Antibody Fv variants against an XRE family transcriptional regulator

The target, from Arcanobacterium haemolyticum: MESISEKELIQRATMQAHEDRALIAQLRSIRTSKEQSEGLTQKVVAERMGTDQSNVSRLENGQSNITMRTLREYLLSIGAGIRYTVVDYGRKIELPAQDASRKAYRAHDNSSYFKVR

The starting Fv: VH: EVQLQESGPSLVKPSQTLSLTCSVTGDHHRYYQWSWIRKFPGNKLEYMGYISLAGDTYYHPSLKSRISITRDTSKNQYYLQLNSVTTEDTATYYCARMQMKYWGQGTSVTVSS VL: DIVLTQSPATLSVTPGDSVSLSCRASQSVSNKLHWYQQKSHESPRLLIKYASTLLSGIPSRFSGSGSGTDFTLSINSVETEDFGMYFCQQTSTDSRTFGGGTKLEIK

Co-folded model of the target and the binder:
């Protein structure tokens, strides 16, 4: 267990904010890819979610602190889903090259008390 | 063109369960939130609750112990159950689609012995 | 839970009068307040969403204003078809509470 500097804490937070924006961009890309073929405009998504179109716009521009419930409703309204992977900075797993692009950290194999899925 | 129609009994005895159905035609399945609202004698409206796209339900706190909103998306039908009714539950019951722009015609329910 | 207090309970006017109906929330609802009209033997009709956005097909004599806790529905030059009940509703919380209503009636 190592002490974390304020600089490293800010860096981790910045990386997480980047991941959030990347997720939002993917969501927007899925919706816009269906605009011509399915008429899936922000207005239609808002109607499906029972919210105002401005809220959908703010979500898609990264301008809201959305709840998990709101994210789930948005995903369903565009026909999409998300799978999550959590990184544990307290545990490093050195993996073959196929994992390098993902930079995954996992609980150490097998002290018997912290297997994480 | 979206059409909503409430159906169910017009008379229910105290302590029984009120069961209503909202049948939807002319529009999409599974992509909208659906609400139940009632209007009491004396012109007061109460928002009873809704079912989300994910199937999660949200109920008015005063009803939480005795209300159930469910759906059958294959039939495009939405259901209200209200347990242990009293004469205070006498009202006109409405279903409505998101933003409350689309409403059913309403169905009048009297709770009386 | 959020309480919406509408005042006055009853408003008696002559056609041609301009009126304002008040809705006050017990805590802020931001702009998530909506106005409905309900005439005898009809379903409620959404007039204004998000405090001030007039729905398509609603006459321009209707307008809404306010944010936070104090909201106003205004009707410029009331017409005979405007008489009936008016309700505000908040959607800031999942309870989506209605106000108690204002009856607009002919004097």
């Amino acid at each position: 267990m190592e002490s974390i500097s304020e600089k490293e804490l800010i860096q981790r937070a910045t990386m997480q904010a980047h991941e959030d924006r990347a997720l939002i961009a993917q969501l927007r890309s899925i919706r816009t890819s269906k605009e011509q073929s399915e008429g899936l405009t922000q207005k239609v998504v808002a109607e499906r979610m029972g919210t105002d179109q401005s809220n959908v716009s703010r979500l898609e521009n990264g301008q809201s602190n959305i709840t998990m419930r709101t994210l789930r409703e948005y995903l369903l309204s565009i026909g999409a889903g998300i799978r999550y992977t959590v990184v544990d900075y307290g545990r490093k797993i050195e993996l073959p090259a196929q994992d390098a692009s993902r930079k995954a950290y996992r609980a150490h194999d097998n002290s018997s008390y912290f297997k994480v899925r | 063109e979206v059409q909503l129609q409430e159906s169910g009994p017009s008379l229910v005895k105290p302590s029984q369960t009120l069961s209503l159905t909202c049948s939807v035609t002319g529009d999409h399945h599974r992509y909208y939130q659906w609400s139940w609202i009632r209007k009491f004698p004396g012109n007061k409206l109460e928002y009873m609750g809704y079912i989300s796209l994910a199937g999660d339900t949200y109920y008015h706190p005063s009803l939480k112990s005795r209300i159930s909103i469910t759906r059958d998306t294959s039939k495009n039908q939405y259901y209200l159950q209200l347990n242990s009714v009293t004469t205070e539950d006498t009202a006109t019951y409405y279903c409505a689609r998101m933003q409350m722009k689309y409403w059913g015609q309403g169905t009048s329910v009297t709770v009386s012995s | 839970d959020i309480v919406l207090t509408q005042s006055p309970a009853t408003l008696s006017v002559t056609p041609g009068d301009s009126v304002s109906l008040s809705c006050r929330a017990s805590q802020s609802v931001s702009n998530k307040l909506h106005w409905y009209q309900q005439k005898s033997h009809e379903s409620p009709r959404l007039l204004i969403k998000y405090a001030s956005t007039l729905l398509s097909g609603i006459p321009s004599r209707f307008s809404g204003s306010g944010s936070g806790t104090d909201f106003t529905l205004s009707i410029n030059s009331v017409e005979t078809e405007d008489f009936g009940m008016y309700f505000c509703q908040q959607t800031s919380t999942d309870s989506r509470t209605f106000g108690g209503g204002t009856k607009l009636e002919i004097k």

The target site spans helical residues Lys43, Val44, Ala46 to Met49, Arg69, Arg72, Glu73, Leu76 and Ser77, and the loop from Gly50 to Asp52. All structures and binding effects here come from computation, not measurement. Numbering is sequential along each chain. The starting Fv, which has no reliable pose, is the first incumbent, meaning the best design so far.

The first variant combines heavy-chain Tyr31Ser/Ser52Gly with light-chain Asp94Tyr/Arg96Tyr, at positions with no assignable contacts. These mutations appear to impair predicted binding. The pose stays uncertain, so contacts offer no explanation.

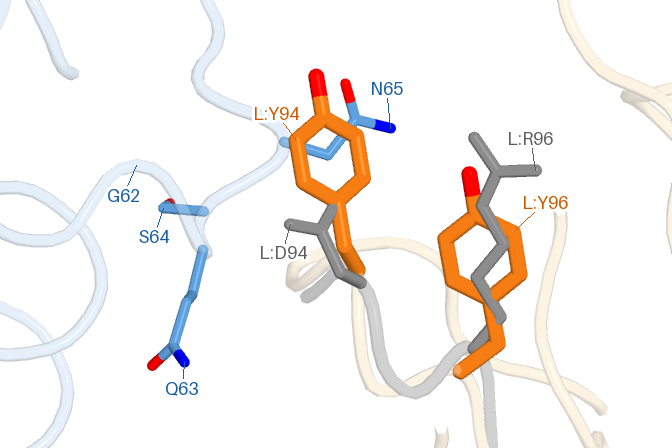
Light-chain Asp94Tyr/Arg96Tyr near target Gly62 to Asn65, with the old binder laid onto the new pose, old side chains gray, new ones orange and target residues blue. Only one of the repeated predictions is pictured each time, with dashes for its possible hydrogen bonds; the text goes by what most predictions agree on, which may be fewer bonds.

Heavy-chain Tyr31Glu/Tyr32Leu/Leu53Asn/Tyr58Arg also begins without known contacts. This form is predicted to grip the target less tightly. Again no dependable pose emerges to show why.

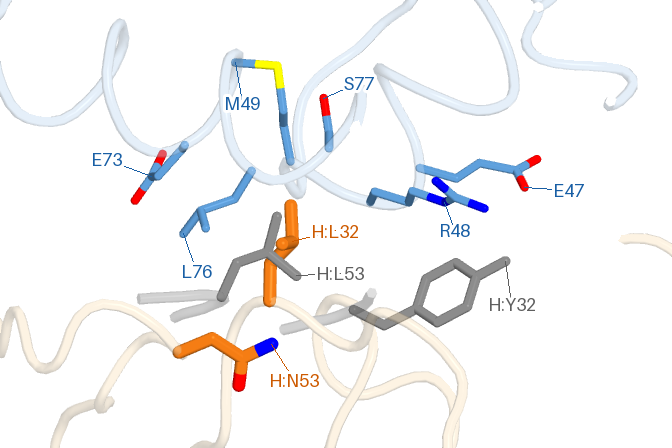
Heavy-chain Tyr32Leu/Leu53Asn with target Glu47, Arg48, Glu73 and Leu76.

Heavy-chain Asp56Tyr replaces a CDR-H2 acid whose partners are unknown. The binder bearing it is predicted to engage the target more tightly, and becomes the incumbent. A pose now resolves, with the tyrosine lying against target Arg69 and hydrogen bonding to target Arg72. Aspartate might seem the natural partner for arginines, but tyrosine probably suits these by offering both a broad ring and a hydroxyl.

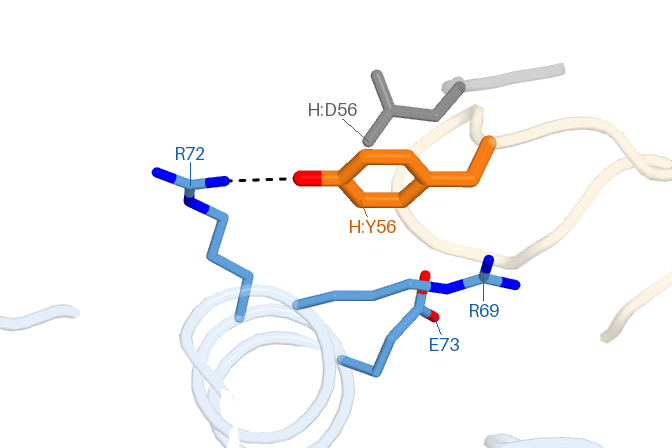
Heavy-chain Asp56Tyr with target Arg69, Arg72 and Glu73.

Heavy-chain Gln33Ile changes a CDR-H1 residue that only grazes target Arg48, Met49 and Gly50. With this mutation, computed binding stays about level, and the incumbent stands. Isoleucine rests against target Met49, a reasonable hydrophobic match that brings no clear gain alone.

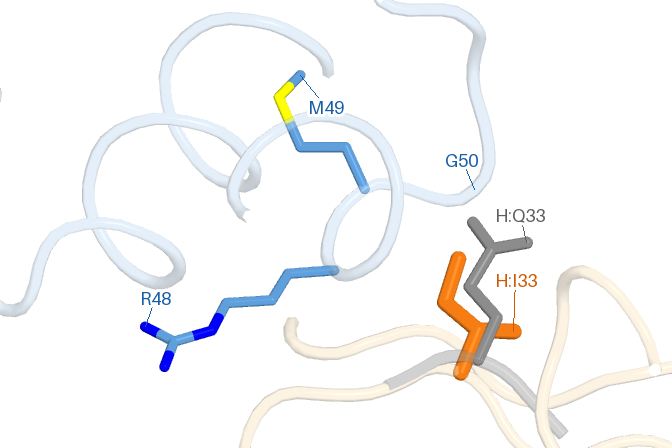
Heavy-chain Gln33Ile with target Arg48, Met49 and Gly50.

Next is heavy-chain Tyr31Asn/Ser52Pro/Leu53Ile/Ala54Leu. Tyr31 leans on target Arg48. Ser52 and the backbones of Leu53 and Ala54 hydrogen bond to target Glu73, while Leu53 covers target Leu76 and Ser77. Following these mutations, the modelled complex is far less stable, and its pose becomes uncertain. Proline removes the hydroxyl and constrains the backbone, which may disrupt the loop's hold on the glutamate.

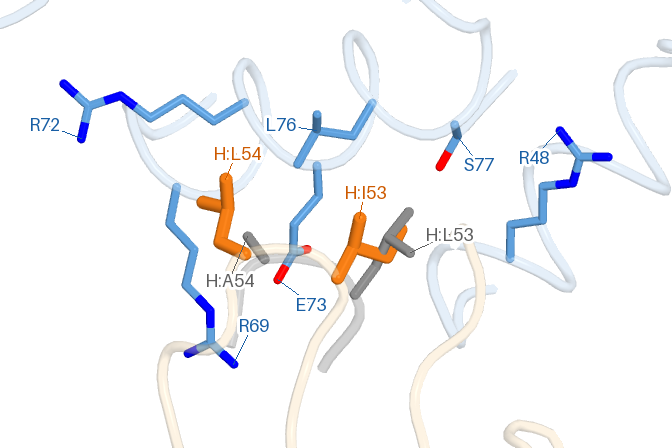
Heavy-chain Leu53Ile/Ala54Leu with target Arg48, Glu73, Leu76 and Ser77.

Heavy-chain Tyr32Gly/Ser52Arg/Leu53Asn comes with light-chain Tyr50Trp. Besides those CDR-H2 contacts, this touches heavy-chain Tyr32, which lies across target Glu47 and Arg48, and light-chain Tyr50, which hydrogen bonds to target Asp52. The set appears to impair predicted binding severely, leaving no reliable pose. Glycine gives up the ring's surface, and arginine, despite its complementary charge, may be too long for the serine's place.

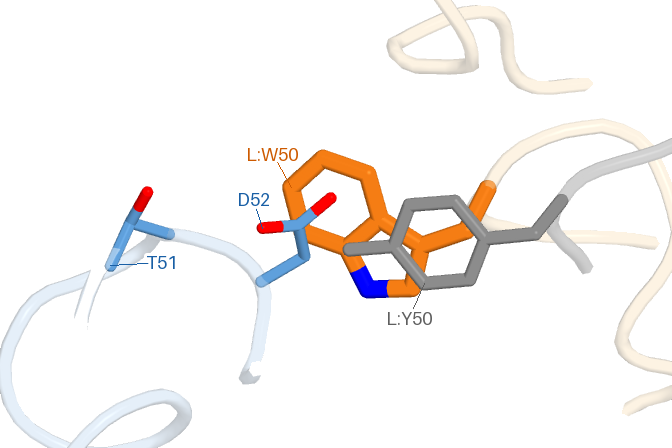
Light-chain Tyr50Trp with target Thr51 and Asp52.

Heavy-chain Tyr50Ile/Ser52His/Tyr56Phe is paired with light-chain Tyr50Asp. The old residues hydrogen bond to target Arg69, Glu73, Arg72 and Asp52, respectively. This form is predicted to grip far less tightly and cannot be placed with confidence. Each of these hydroxyls disappears and an acid is introduced near target Asp52, so several causes are plausible.

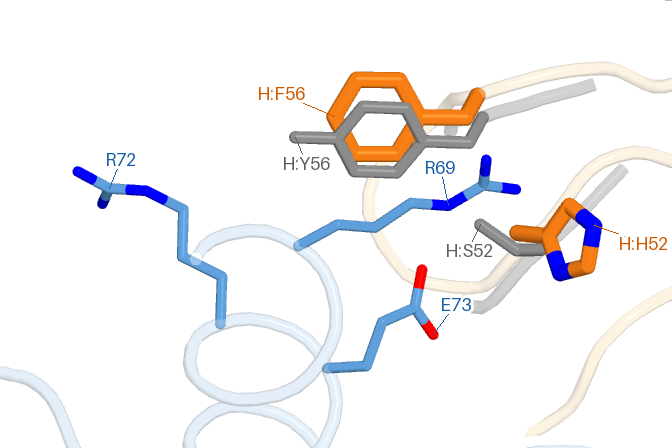
Heavy-chain Tyr56Phe/Ser52His with target Arg69, Arg72 and Glu73.

Heavy-chain Tyr31Gln/Tyr32Gln/Tyr50Phe joins light-chain Lys32His. The tyrosines meet target Glu47, Arg48 and Arg69, and the lysine forms a salt bridge with target Asp52. The variant is expected to engage the target much less tightly than the incumbent, and its pose is unresolved. Loss of aromatic surface, a hydroxyl and a dependable positive charge could all contribute.

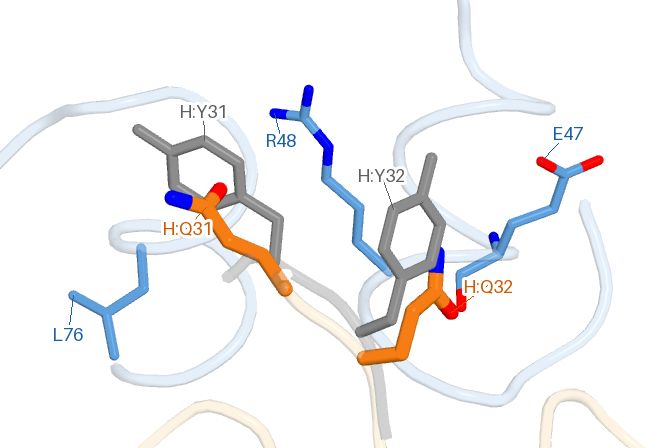
Heavy-chain Tyr32Gln/Tyr31Gln with target Glu47, Arg48 and Leu76.

Heavy-chain Gln33Ile/Met98Gly/Gln99Asn is combined with light-chain Tyr50Gly. Met98 rests on target Gly50, Gln99 brushes target Glu47 and Thr51, Gln33 grazes the nearby helix end, and the tyrosine holds target Asp52. Computed binding goes up, and all four mutations enter the incumbent.

Heavy-chain Ile33 now sits against target Met49 and Gly50 and makes a backbone-to-backbone hydrogen bond with target Arg48. Heavy-chain Asn99 lies against target Glu47 and Gly50 and hydrogen bonds to the backbone of target Thr51, while light-chain Arg96 reaches the backbone of target Gly50. The new glycines touch little or nothing. Since Gln33Ile alone was neutral, a smaller CDR-H3 may be letting the target settle closer, though no single mutation can take the credit.

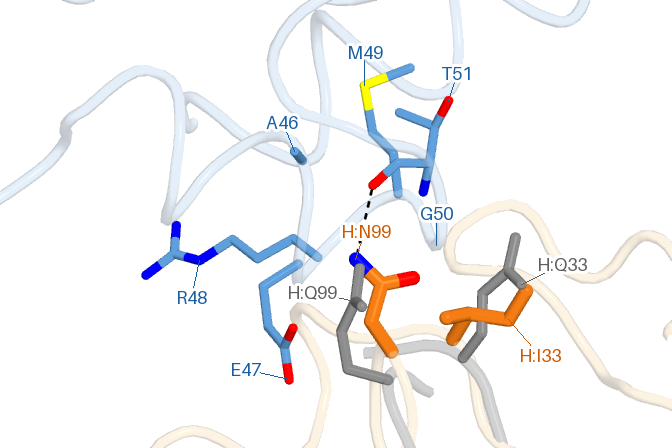
Heavy-chain Gln33Ile/Gln99Asn with target Glu47 to Thr51.

Heavy-chain Ser52Lys/Gly98Lys/Asn99Ser comes with light-chain Lys49Arg. Ser52 bonds to target Glu73, Gly98 skims target Glu47, Asn99 holds the target loop, and the framework lysine sits near the like-charged target Lys43. Following these mutations, the modelled complex is much less stable, with no trustworthy pose. Long lysines may crowd close-fitting positions, and arginine keeps the like charge.

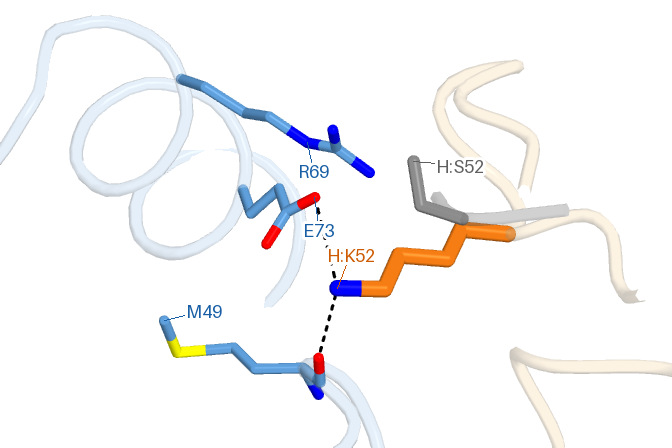
Heavy-chain Ser52Lys with target Met49, Arg69 and Glu73.

Heavy-chain Tyr32Arg/Ile33Thr/Arg97Ser is paired with light-chain Lys49Met. Tyr32 and Ile33 cover target Glu47 to Gly50, Arg97 scarcely reaches target Glu47, and Lys49 neighbours target Lys43. The combination appears to impair predicted binding greatly, and the pose is lost. Any relief from removing the lysine's charge is probably outweighed by poorer CDR-H1 packing.

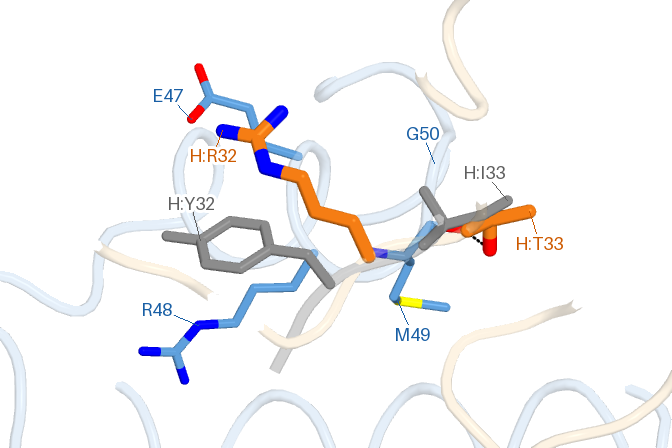
Heavy-chain Ile33Thr/Tyr32Arg with target Glu47 to Gly50.

Heavy-chain Tyr31Ser/Leu53Val/Lys101Ser joins light-chain Gly50Tyr. Tyr31 and Leu53 touch target Arg48, the leucine also covering target Leu76 and Ser77. Lys101 grazes target Glu47, and the glycine has no steady partner. This form is predicted to grip more tightly and becomes the incumbent.

On the heavy chain, Ser31 hydrogen bonds to the backbone of target Leu76, and Ser101 to target Glu47. Val53 keeps the packing on target Arg48 and Leu76 and the backbone bond to target Glu73. The restored light-chain Tyr50 lies against target Asp52. Short, well-placed hydroxyls may serve better here than long side chains, but the contributions cannot be separated, and Tyr31Ser was also in the first, poorer variant.

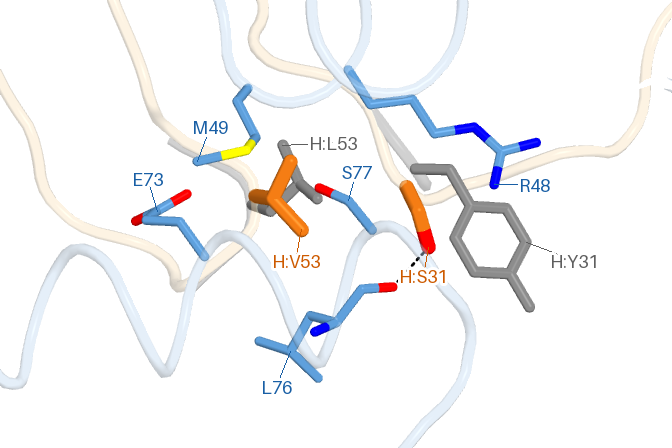
Heavy-chain Leu53Val/Tyr31Ser with target Arg48, Glu73, Leu76 and Ser77.

Heavy-chain His29Val replaces a ring that rests against target Arg48. The binder bearing it is predicted to engage the target less tightly. Valine finds no steady contact. Heavy-chain Ser31 trades its bond to target Leu76 for contact with target Arg48, and heavy-chain Ile33 and Ala54 lose packing. A new salt bridge from heavy-chain Arg97 to target Glu47 does not compensate. The histidine probably helps position its neighbours as well as covering the arginine.

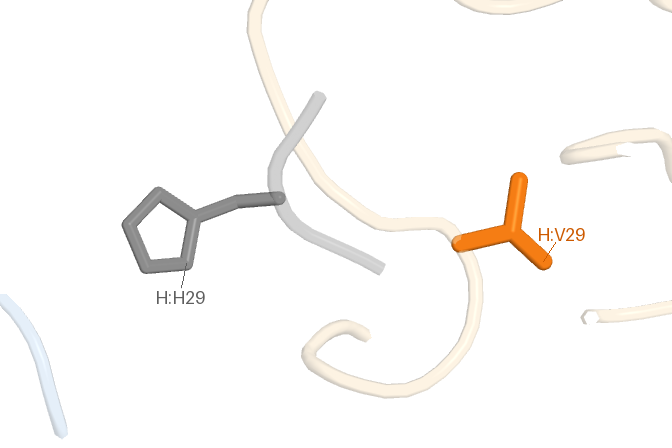
Heavy-chain His29Val, with the old binder laid onto the new pose and no target residue near enough to draw.

Heavy-chain Tyr32Ala/Val53Leu/Arg97Ile/Ser101His alters three residues that meet target Glu47, along with the valine against target Arg48 and Leu76. Computed binding drops sharply. Ala32 hardly reaches the target, Ile97 and His101 make no lasting contact, and heavy-chain Ser31 and Ile33 lose their hydrogen bonds. Leu53 still meets target Leu76 and served in earlier incumbents, so the weakened hold around target Glu47 and Arg48 is the likelier cause.

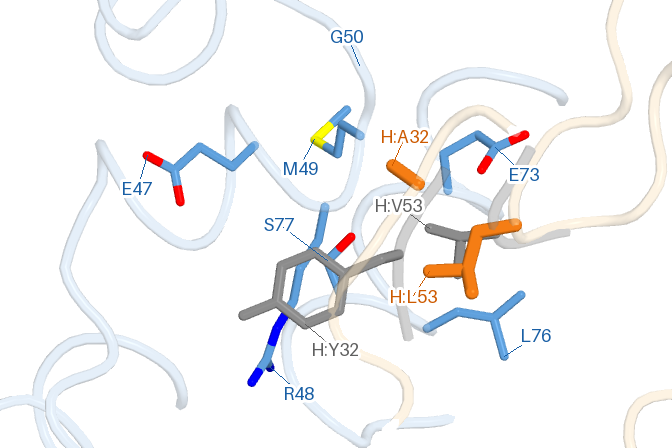
Heavy-chain Val53Leu/Tyr32Ala with target Glu47, Arg48, Glu73 and Leu76.

In heavy-chain Ser31Gly/Tyr50Ile/Val53Asn/Gly98Thr, Ser31 and Val53 contact target Leu76, Tyr50 bonds to target Arg69, and Gly98 skims target Glu47. Following these mutations, the modelled complex is far less stable and has no dependable pose. Removing hydroxyls and putting an amide against a leucine are both plausible costs.

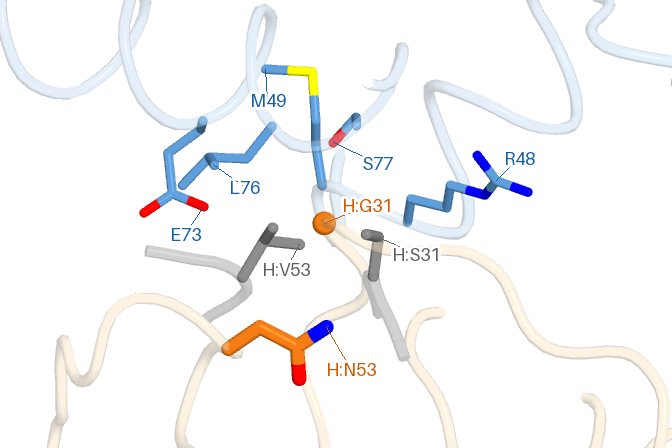
Heavy-chain Val53Asn/Ser31Gly, laid onto the earlier design's pose, with target Arg48, Glu73 and Leu76.

Heavy-chain Ile33Val/Ser52Arg/Arg97Glu comes with light-chain Tyr50Asn. The old residues meet target Met49, Glu73, Glu47 and Asp52, respectively, the arginine only lightly. The set appears to impair predicted binding severely, and no pose is convincing. Heavy-chain position 52 again receives a bulky residue, and Glu97 may be repelled by target Glu47.

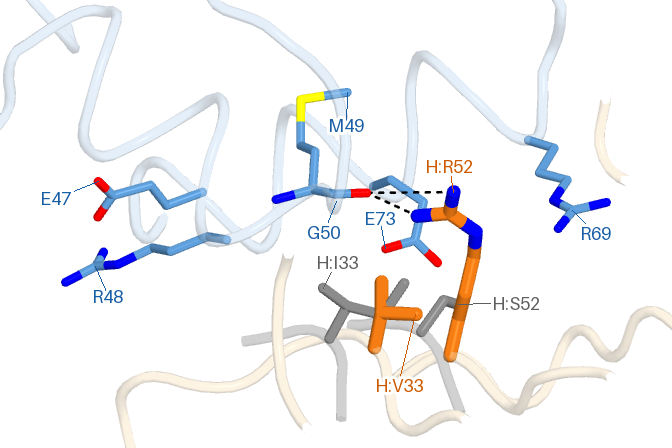
Heavy-chain Ile33Val/Ser52Arg with target Glu47, Met49, Arg69 and Glu73.

Heavy-chain Tyr32Glu/Val53Ile/Ser101His is paired with light-chain Lys32Arg. Tyr32 and Ser101 meet target Glu47, Val53 sits on target Arg48 and Leu76, and the lysine pairs with target Asp52. This form is predicted to grip much less tightly. Ile53 touches more of the target, His101 still bonds to target Glu47, and light-chain Arg32 keeps the salt bridge. However, heavy-chain Glu32 lies near target Glu47, light-chain Arg32 approaches target Arg58, and heavy-chain His29, Ser31 and Ala54 lose contacts. Like-charge repulsion is a likely contributor.

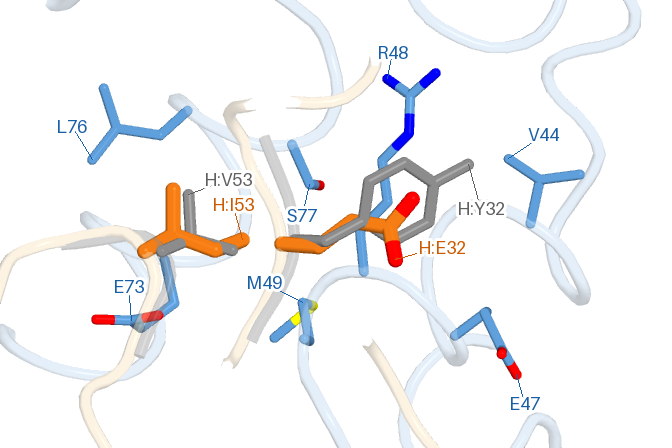
Heavy-chain Val53Ile/Tyr32Glu with target Glu47, Arg48, Met49 and Leu76.

The best design carries heavy-chain Tyr31Ser/Gln33Ile/Leu53Val/Asp56Tyr/Met98Gly/Gln99Asn/Lys101Ser and the original light chain. It is predicted to bind far better than the start, with moderate confidence in the interface.

Its sequence: VH: EVQLQESGPSLVKPSQTLSLTCSVTGDHHRSYIWSWIRKFPGNKLEYMGYISVAGYTYYHPSLKSRISITRDTSKNQYYLQLNSVTTEDTATYYCARGNMSYWGQGTSVTVSS VL: DIVLTQSPATLSVTPGDSVSLSCRASQSVSNKLHWYQQKSHESPRLLIKYASTLLSGIPSRFSGSGSGTDFTLSINSVETEDFGMYFCQQTSTDSRTFGGGTKLEIK

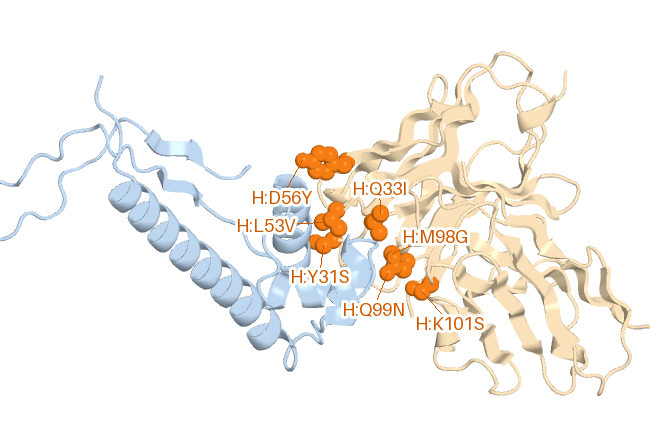
The final complex, target pale blue and binder pale orange, with side chains that differ from the start as orange spheres.

The predictions favor rings against this target's arginines: heavy-chain Tyr56 at target Arg69 and Arg72, and heavy-chain His29 and Tyr32 at target Arg48. Positions 56 and 29 have the clearest support, from single mutations, while most other preferences are inferred from combinations. Heavy-chain Tyr50 adds a hydroxyl for target Arg69. Target Glu73 is best met by a small heavy-chain Ser52 and the adjoining backbone, and target Met49 and Leu76 by aliphatic heavy-chain Ile33 and Val53.

Short polar residues at heavy-chain 31, 99 and 101 supply hydrogen bonds to the target backbone and target Glu47, with glycine at heavy-chain 98 probably leaving room. Light-chain Lys32 and Tyr50 attend to target Asp52, and light-chain Arg96 to the backbone of target Gly50. The predictions disfavor bulk or proline at heavy-chain 52, loss of the ring at heavy-chain 32, asparagine at heavy-chain 53 and acids near target Glu47 or Asp52. On this mixed-charge surface, fit appears to matter more than simply adding an opposite charge.